Designing a minibinder against a bacterial EthD domain-containing protein

Target sequence: MSIKTILGYDIVPGVSEEEYEAWLFDVHAPDLLANPHLDKIVFNKVLRPVTQASGGTADVPEGLTFYRIAEMYYADEEAYQRYLAWFDENPLPKDRGPGGRTAFRFYLVTESTTVTR

Starting binder: MEERIREIAAEFDVELISASAFPLPNGLAQVSINGYSLRLDKYFTIFILIRASDLETELMYRGVAKYIRESLEKLAKRKSSHLQFEYNFIKDNN

Structure prediction before any mutation:
């Protein structure tokens, strides 16, 4: 039974998008993938909301800061729990982690069902 | 809301990084707090579920103080500086 966590987040003010992405892809993602219980990460940059039934976009409210969604994949609930424990046993140095760079909005644990053609 | 939460956080030696509210269905909201503990030298995040009508009330602020304290107690016991997420629910019946 596949587990996917879904995290919504913004870049902390004062951190540029270029600086954030350099850290995200060159430092953070490799550090996360060193955890043997994490199967895959997908980073999503939100392009725009859909505000109309037709799929069109009306005026986006000024100040919408919900730019990014990360999806992290685990084989099952046990793998997710072992993922959490692994970081307790293999802590990241503070200056390599998301603290000071990432402002989290939500963190959801989901059970995934994939349907394909 | 953010300034009041910053004052509350400061009482626990927490530097507030951000605080925001996110609307949810059925008259609920989520308050998301990102902080840095000066004493523990660690970052943390708290998610607080609350009725939207209770946003920016003394009930909310008492809950914020409670959950910051509880989160710091848990954080103090962990070796990891990897993010710790706490999901909490504030009720009328305190």
């Amino acid at each position: 039974m596949s587990i996917k966590t879904i995290l919504g987040y913004d870049i902390v003010p004062g951190v540029s998008e270029e600086e954030y992405e350099a850290w995200l892809f060159d430092v953070h993602a490799p550090d996360l993938l060193a955890n043997p219980h994490l199967d895959k990460i997908v980073f999503n940059k939100v392009l725009r909301p859909v505000t109309q039934a037709s799929g069109g976009t009306a005026d986006v409210p000024e100040g919408l800061t919900f730019y990014r969604i990360a999806e992290m994949y685990y084989a099952d609930e046990e793998a997710y729990q072992r993922y959490l424990a692994w970081f307790d046993e293999n802590p990241l140095p503070k200056d390599r982690g998301p603290g000071g760079r990432t402002a989290f909005r939500f963190y959801l644990v989901t059970e995934s069902t994939t349907v394909t053609r | 809301m953010e300034e009041r939460i910053r004052e509350i956080a400061a009482e626990f030696d927490v530097e507030l990084i951000s605080a925001s509210a996110f609307p949810l269905p059925n008259g609920l909201a989520q308050v998301s707090i990102n902080g840095y503990s000066l004493r523990l030298d660690k970052y943390f995040t708290i998610f607080i579920l609350i009725r939207a009508s209770d946003l920016e009330t003394e009930l909310m602020y008492r809950g914020v103080a409670k959950y910051i304290r509880e989160s710091l107690e848990k954080l103090a016991k962990r070796k990891s500086s990897h993010l710790q997420f706490e999901y909490n629910f504030i009720k009328d019946n305190n």

All structures and outcomes here come from computation, not from laboratory measurement.

1. What does Thr45Tyr do to the starting binder, whose Thr45 only grazes the target's Phe104? Computed binding hardly moves, so the start remains the current lead. Tyr45 rests against Phe104, and binder Phe22 gains contact with target Phe106, but the added packing brings no evident benefit.

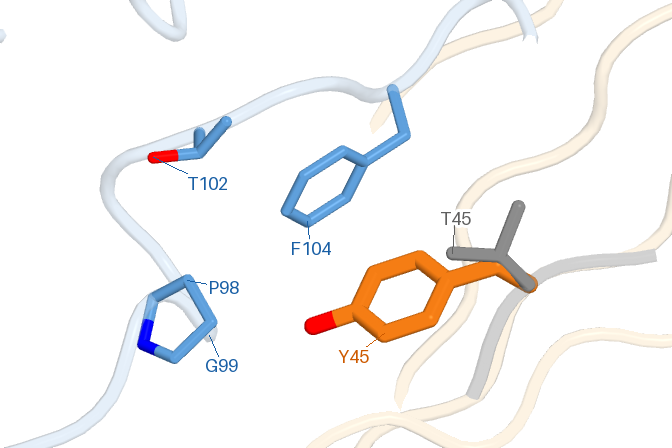
Thr45Tyr, with the old side chain gray, the new one orange, and target Pro98, Gly99, Thr102 and Phe104 blue. In every panel, a dashed line is a polar contact in that particular model; the description keeps to bonds found in a majority of the models.

2. Binder Asn34, on strand 2, lies against target Ala103 and hydrogen-bonds to the backbone of Phe104, so what follows from Asn34Arg? The predicted effect is strongly negative, and no reliable bound arrangement emerges. Arginine is probably too long to make the same close backbone contact.

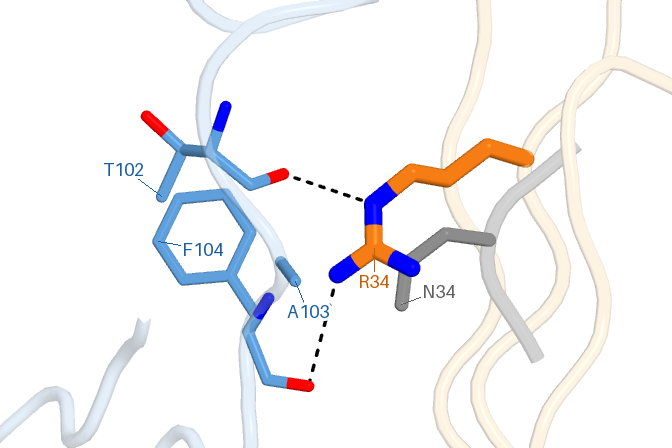
Asn34Arg beside target Thr102, Ala103 and Phe104.

3. How does Leu83Gln fare on strand 4, where the binder's leucine contacts target Phe104? It is predicted to be harmless, but is not kept. Gln83 only brushes target Leu32 and Tyr83, suggesting that the leucine's packing is dispensable.

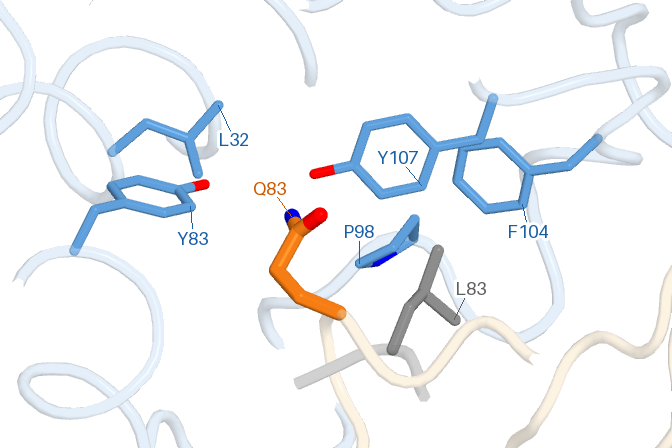
Leu83Gln with target Leu32, Tyr83, Pro98, Phe104 and Tyr107.

4. What about Leu83Asn, which replaces that same leucine with a shorter amide? Computed binding again holds level, and leucine stays. Asn83 skims target Tyr83, Leu84 and Phe87, another sign that this position need not be hydrophobic.

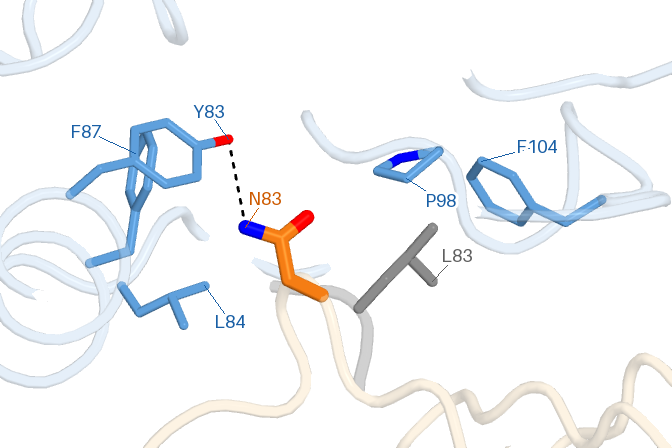
Leu83Asn with target Tyr83, Leu84, Phe87, Pro98 and Phe104.

5. Binder Tyr43, on strand 3, lies across target Lys94, Gly99 and Gly100; what happens with Tyr43Arg? This design is expected to be a much weaker binder, and its placement on the target is uncertain. Glycines leave the backbone exposed, which likely suits a flat ring better than a flexible, charged chain.

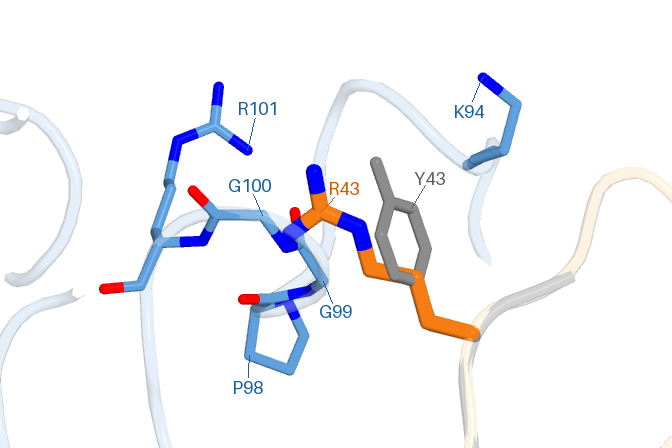
Tyr43Arg, laid onto the earlier design's pose, with target Lys94, Pro98, Gly99, Gly100 and Arg101.

6. What comes of pairing Ser81Leu with Gln84Phe, when the binder's loop serine just reaches target Lys94 and its strand 4 glutamine has no lasting partner? Computed binding goes up, and this design becomes the current lead. Leu81 packs against Lys94 and Phe84 against target Phe104, while binder His82 leaves target Phe87. Burying more nonpolar surface may explain the gain, though neither mutation can be credited alone.

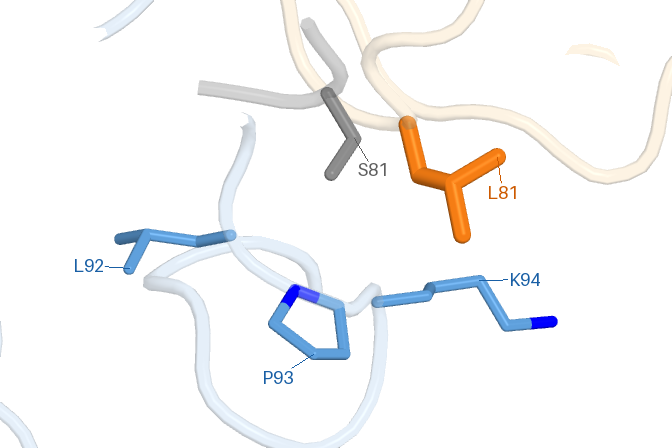
Ser81Leu near target Leu92, Pro93 and Lys94.

7. Binder Ser32, on strand 2, touches target Arg105 and hydrogen-bonds to its backbone; what does Ser32Asp do? The predicted effect is negative. Asp32 keeps the packing but trades the backbone bond for a salt bridge to Arg105. That pairing may not repay the cost of stripping water from a carboxylate in a tight space.

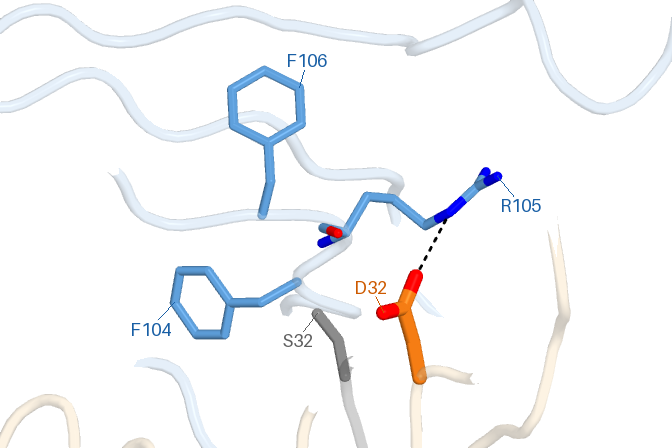
Ser32Asp facing target Phe104, Arg105 and Phe106.

8. How does Phe47Met affect strand 3, where the binder's ring meets target Phe104, Phe106 and Tyr107? The mutation is predicted to be neutral and is not carried forward. Met47 retains Phe106 and Tyr107 but not Phe104, and binder Ser32 loses its bond to the target backbone. A flexible hydrophobic chain apparently covers enough of this aromatic patch.

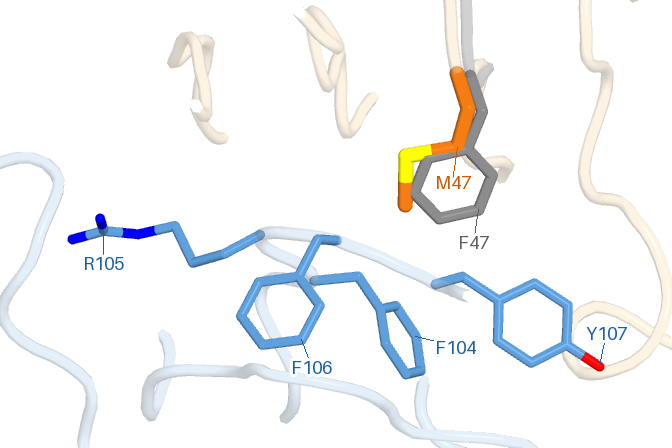
Phe47Met with target Phe104, Arg105, Phe106 and Tyr107.

9. Does Asp54Glu matter, in a binder loop position with no regular contact with the target? Computed binding is essentially unchanged, and the current lead stands. Glu54 carries the same charge and likewise finds no steady partner.

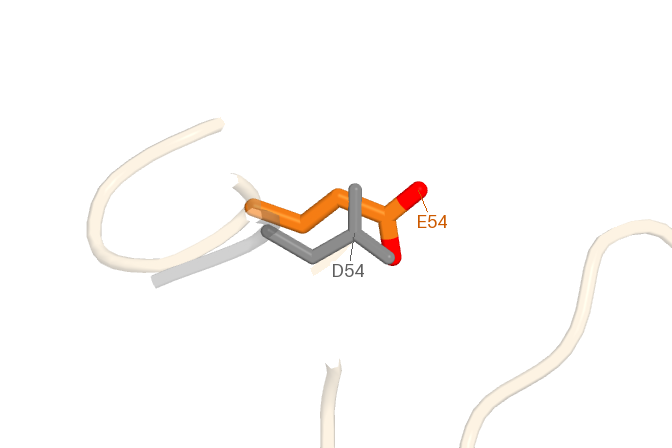
Asp54Glu, with no target residue near enough to draw.

10. What does Tyr43Arg do in the current lead, where the tyrosine still covers target Lys94, Gly99 and Gly100? Computed binding goes down sharply. Arg43 touches Gly99 and hydrogen-bonds to the backbone of target Thr102, but gives up Lys94 and Gly100. The new bond seems a poor substitute for the ring, and positive charge near Lys94 may add a penalty.

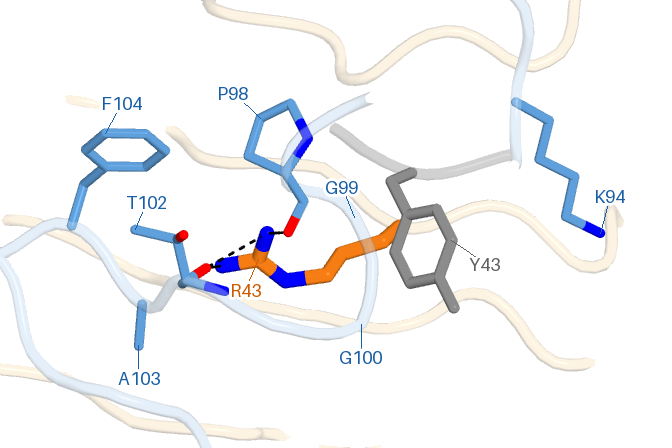
Tyr43Arg among target Lys94, Pro98, Gly99, Gly100 and Thr102.

11. What happens when Ser32Ala removes the binder hydroxyl that bonds to the backbone of target Arg105? The predicted effect is positive, and Ala32 joins the current lead. It still nestles against Arg105, without the hydrogen bond. A small, snug fit probably counts for more here than a polar group that must shed water.

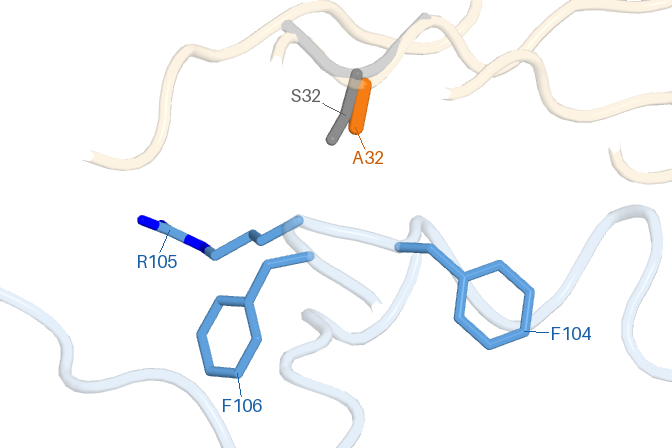
Ser32Ala facing target Phe104, Arg105 and Phe106.

12. Binder Leu24, on strand 1, lightly touches target Leu108, and binder Ser80 grazes target Pro91; how do Leu24Tyr and Ser80Phe fare together? The design is expected to be a weaker binder. Tyr24 now packs against Leu108, and Phe80 against target Phe87 and Pro91. These fuller contacts do not explain the decline, which cannot be assigned to either mutation alone.

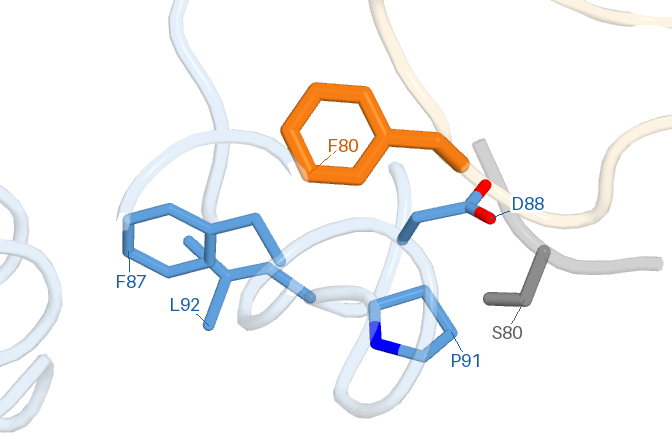
Ser80Phe, with the old binder laid onto the new pose, near target Phe87, Asp88, Pro91 and Leu92.

13. What does Ala32Trp do where the binder's methyl group meets target Arg105? Computed binding goes far down. Trp32 spreads over target Phe104 through Tyr107 and bonds to the Arg105 backbone, but binder Thr45 loses Phe104, and binder Phe47 loses Phe104 and Phe106. The bulky ring probably wedges its neighbors away from the target.

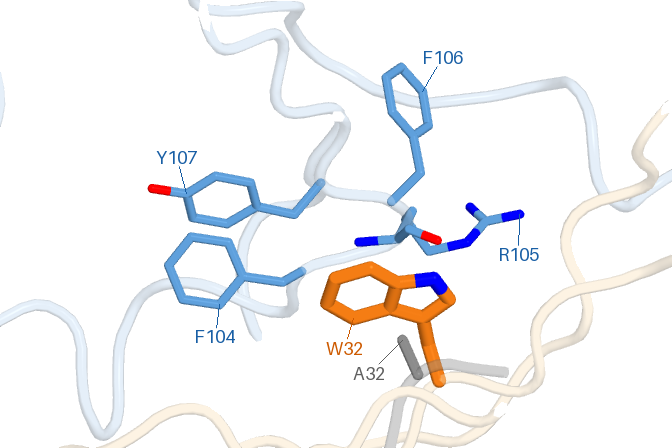
Ala32Trp with target Phe104, Arg105, Phe106 and Tyr107.

14. Binder His82, on strand 4, now sits against target Leu92 and Pro98; what is the effect of His82Phe? It is predicted to be helpful and enters the current lead. Phe82 keeps Pro98, leaves Leu92, and reaches target Gly99 and Phe104. This largely nonpolar surface likely suits a phenyl ring better than a polar imidazole.

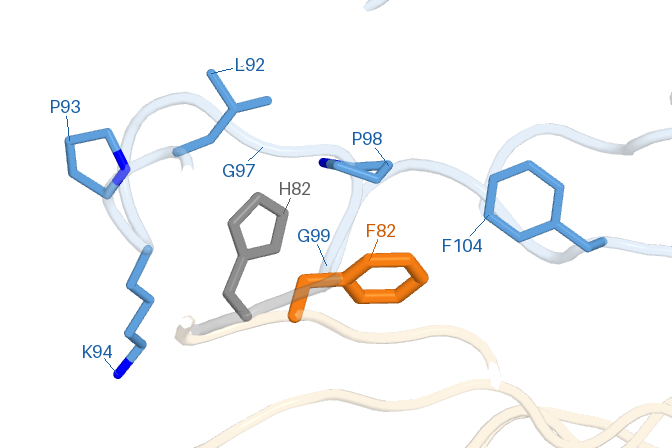
His82Phe among target Leu92, Pro98, Gly99 and Phe104.

15. What changes when Phe22Tyr adds a hydroxyl to the binder's strand 1 ring, which leans on target Phe106? The predicted effect is negligible, so phenylalanine stays. Tyr22 makes the same contact, suggesting that the hydroxyl neither contributes nor interferes.

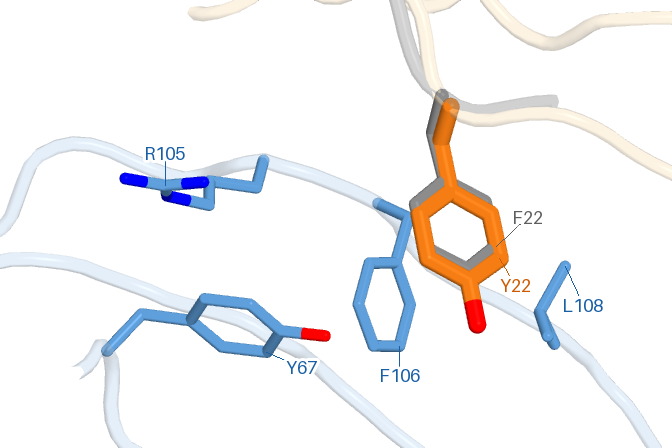
Phe22Tyr with target Tyr67, Arg105, Phe106 and Leu108.

16. How does Leu24Lys fare, given the binder leucine's glancing contact with target Leu108? Computed binding goes down. Lys24 touches Leu108 just as lightly, so the contacts offer no explanation, although a charge may be unwelcome beside this nonpolar residue.

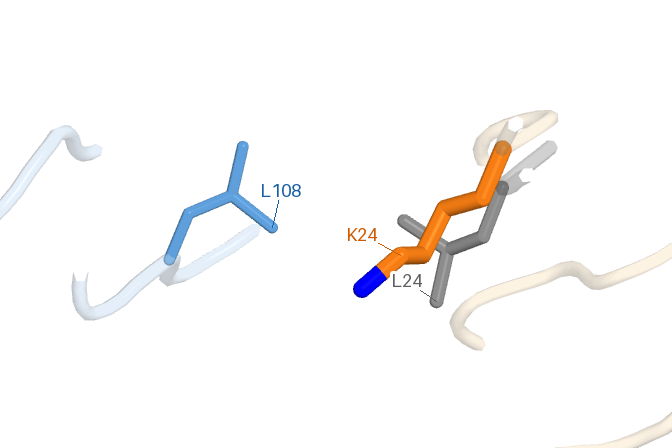
Leu24Lys beside target Leu108.

17. With binder Ala32 resting on target Arg105, what does Ala32Asp bring? The predicted effect is strongly negative. Asp32 packs against Arg105 and forms a salt bridge with it, but binder Thr45, Leu81 and Phe82 lose target Phe104, Pro93 and Gly99, respectively. As with tryptophan, a larger side chain here seems to disturb the surrounding fit.

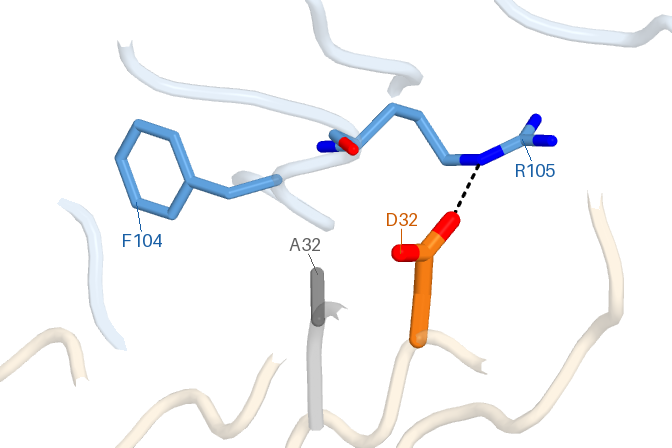
Ala32Asp facing target Phe104 and Arg105.

18. What does Ser80Asp do in the binder loop that skims target Pro91? It is predicted to be harmless, and the current lead is unchanged. Asp80 remains at the edge of Pro91. Binder Asp41 gains a backbone hydrogen bond with target Lys94, binder Leu81 loses target Pro93, and binder Phe82 shifts from target Pro98 and Gly99 to His28 and Leu92. These changes may roughly cancel.

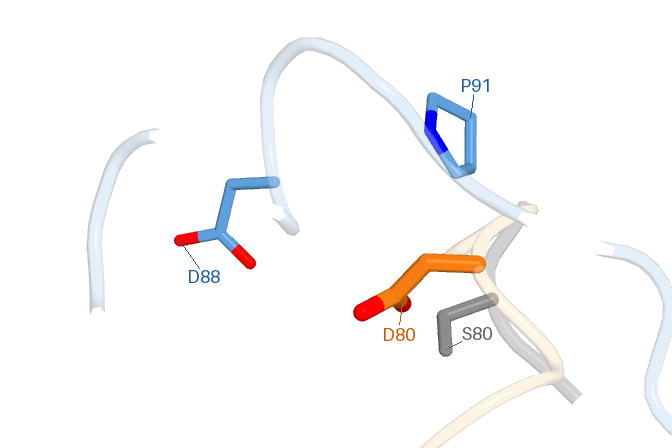
Ser80Asp near target Asp88 and Pro91.

19. Binder Leu81 lies against target Pro93 and Lys94; what happens when Leu81Gly removes its side chain? The design is expected to be a stronger binder and becomes the current lead. The Gly81 backbone hydrogen-bonds to that of target Leu92, while binder Phe82 loses target Gly99. Glycine's flexibility probably allows a backbone approach that neither serine nor leucine makes easily.

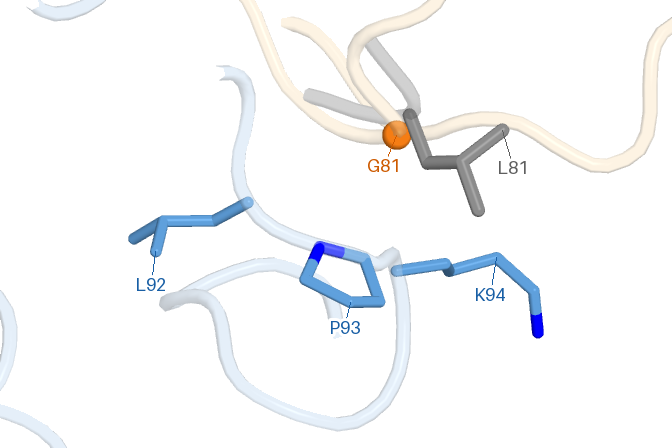
Leu81Gly near target Leu92, Pro93 and Lys94.

The best design overall carries Ser32Ala, Ser81Gly (by way of leucine), His82Phe and Gln84Phe. It is expected to be a much stronger binder than the start, and its interface is modelled with confidence.

Final binder: MEERIREIAAEFDVELISASAFPLPNGLAQVAINGYSLRLDKYFTIFILIRASDLETELMYRGVAKYIRESLEKLAKRKSGFLFFEYNFIKDNN

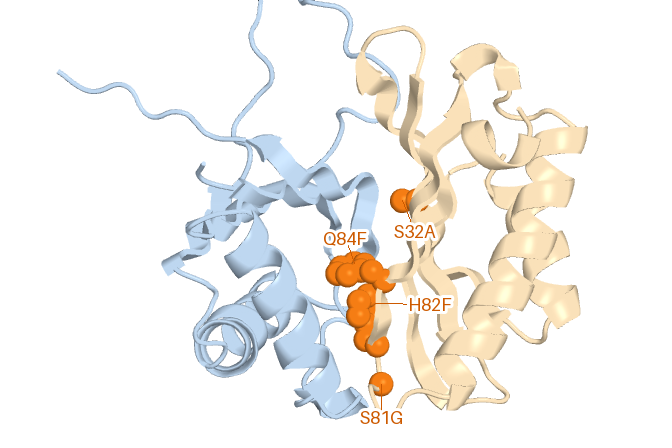
The final complex, with the target pale blue, the binder pale orange, and side chains that differ from the start as orange spheres.

The predictions favor nonpolar cover for the target strand bearing Phe104, Phe106 and Tyr107. Binder Phe82 bridges target Pro98 and Phe104, and binder Phe84, never tested alone, meets target Leu7, Phe104 and Tyr107. Binder position 47 accepts phenylalanine or methionine, and position 22 phenylalanine or tyrosine. Where the target offers backbone, the favored binder residues are Asn34 for its hydrogen bond, Tyr43 for its flat ring, and Gly81 for a close approach. Binder Asp41 and Arg78 form salt bridges with target Lys94 and Asp88, though their importance is untested.

The predictions also favor keeping binder position 32 small and uncharged, with alanine ahead of serine. They argue against aspartate or tryptophan there, arginine at 34 or 43, lysine at 24, and the pairing of Tyr24 with Phe80, even where such mutations add contacts of their own.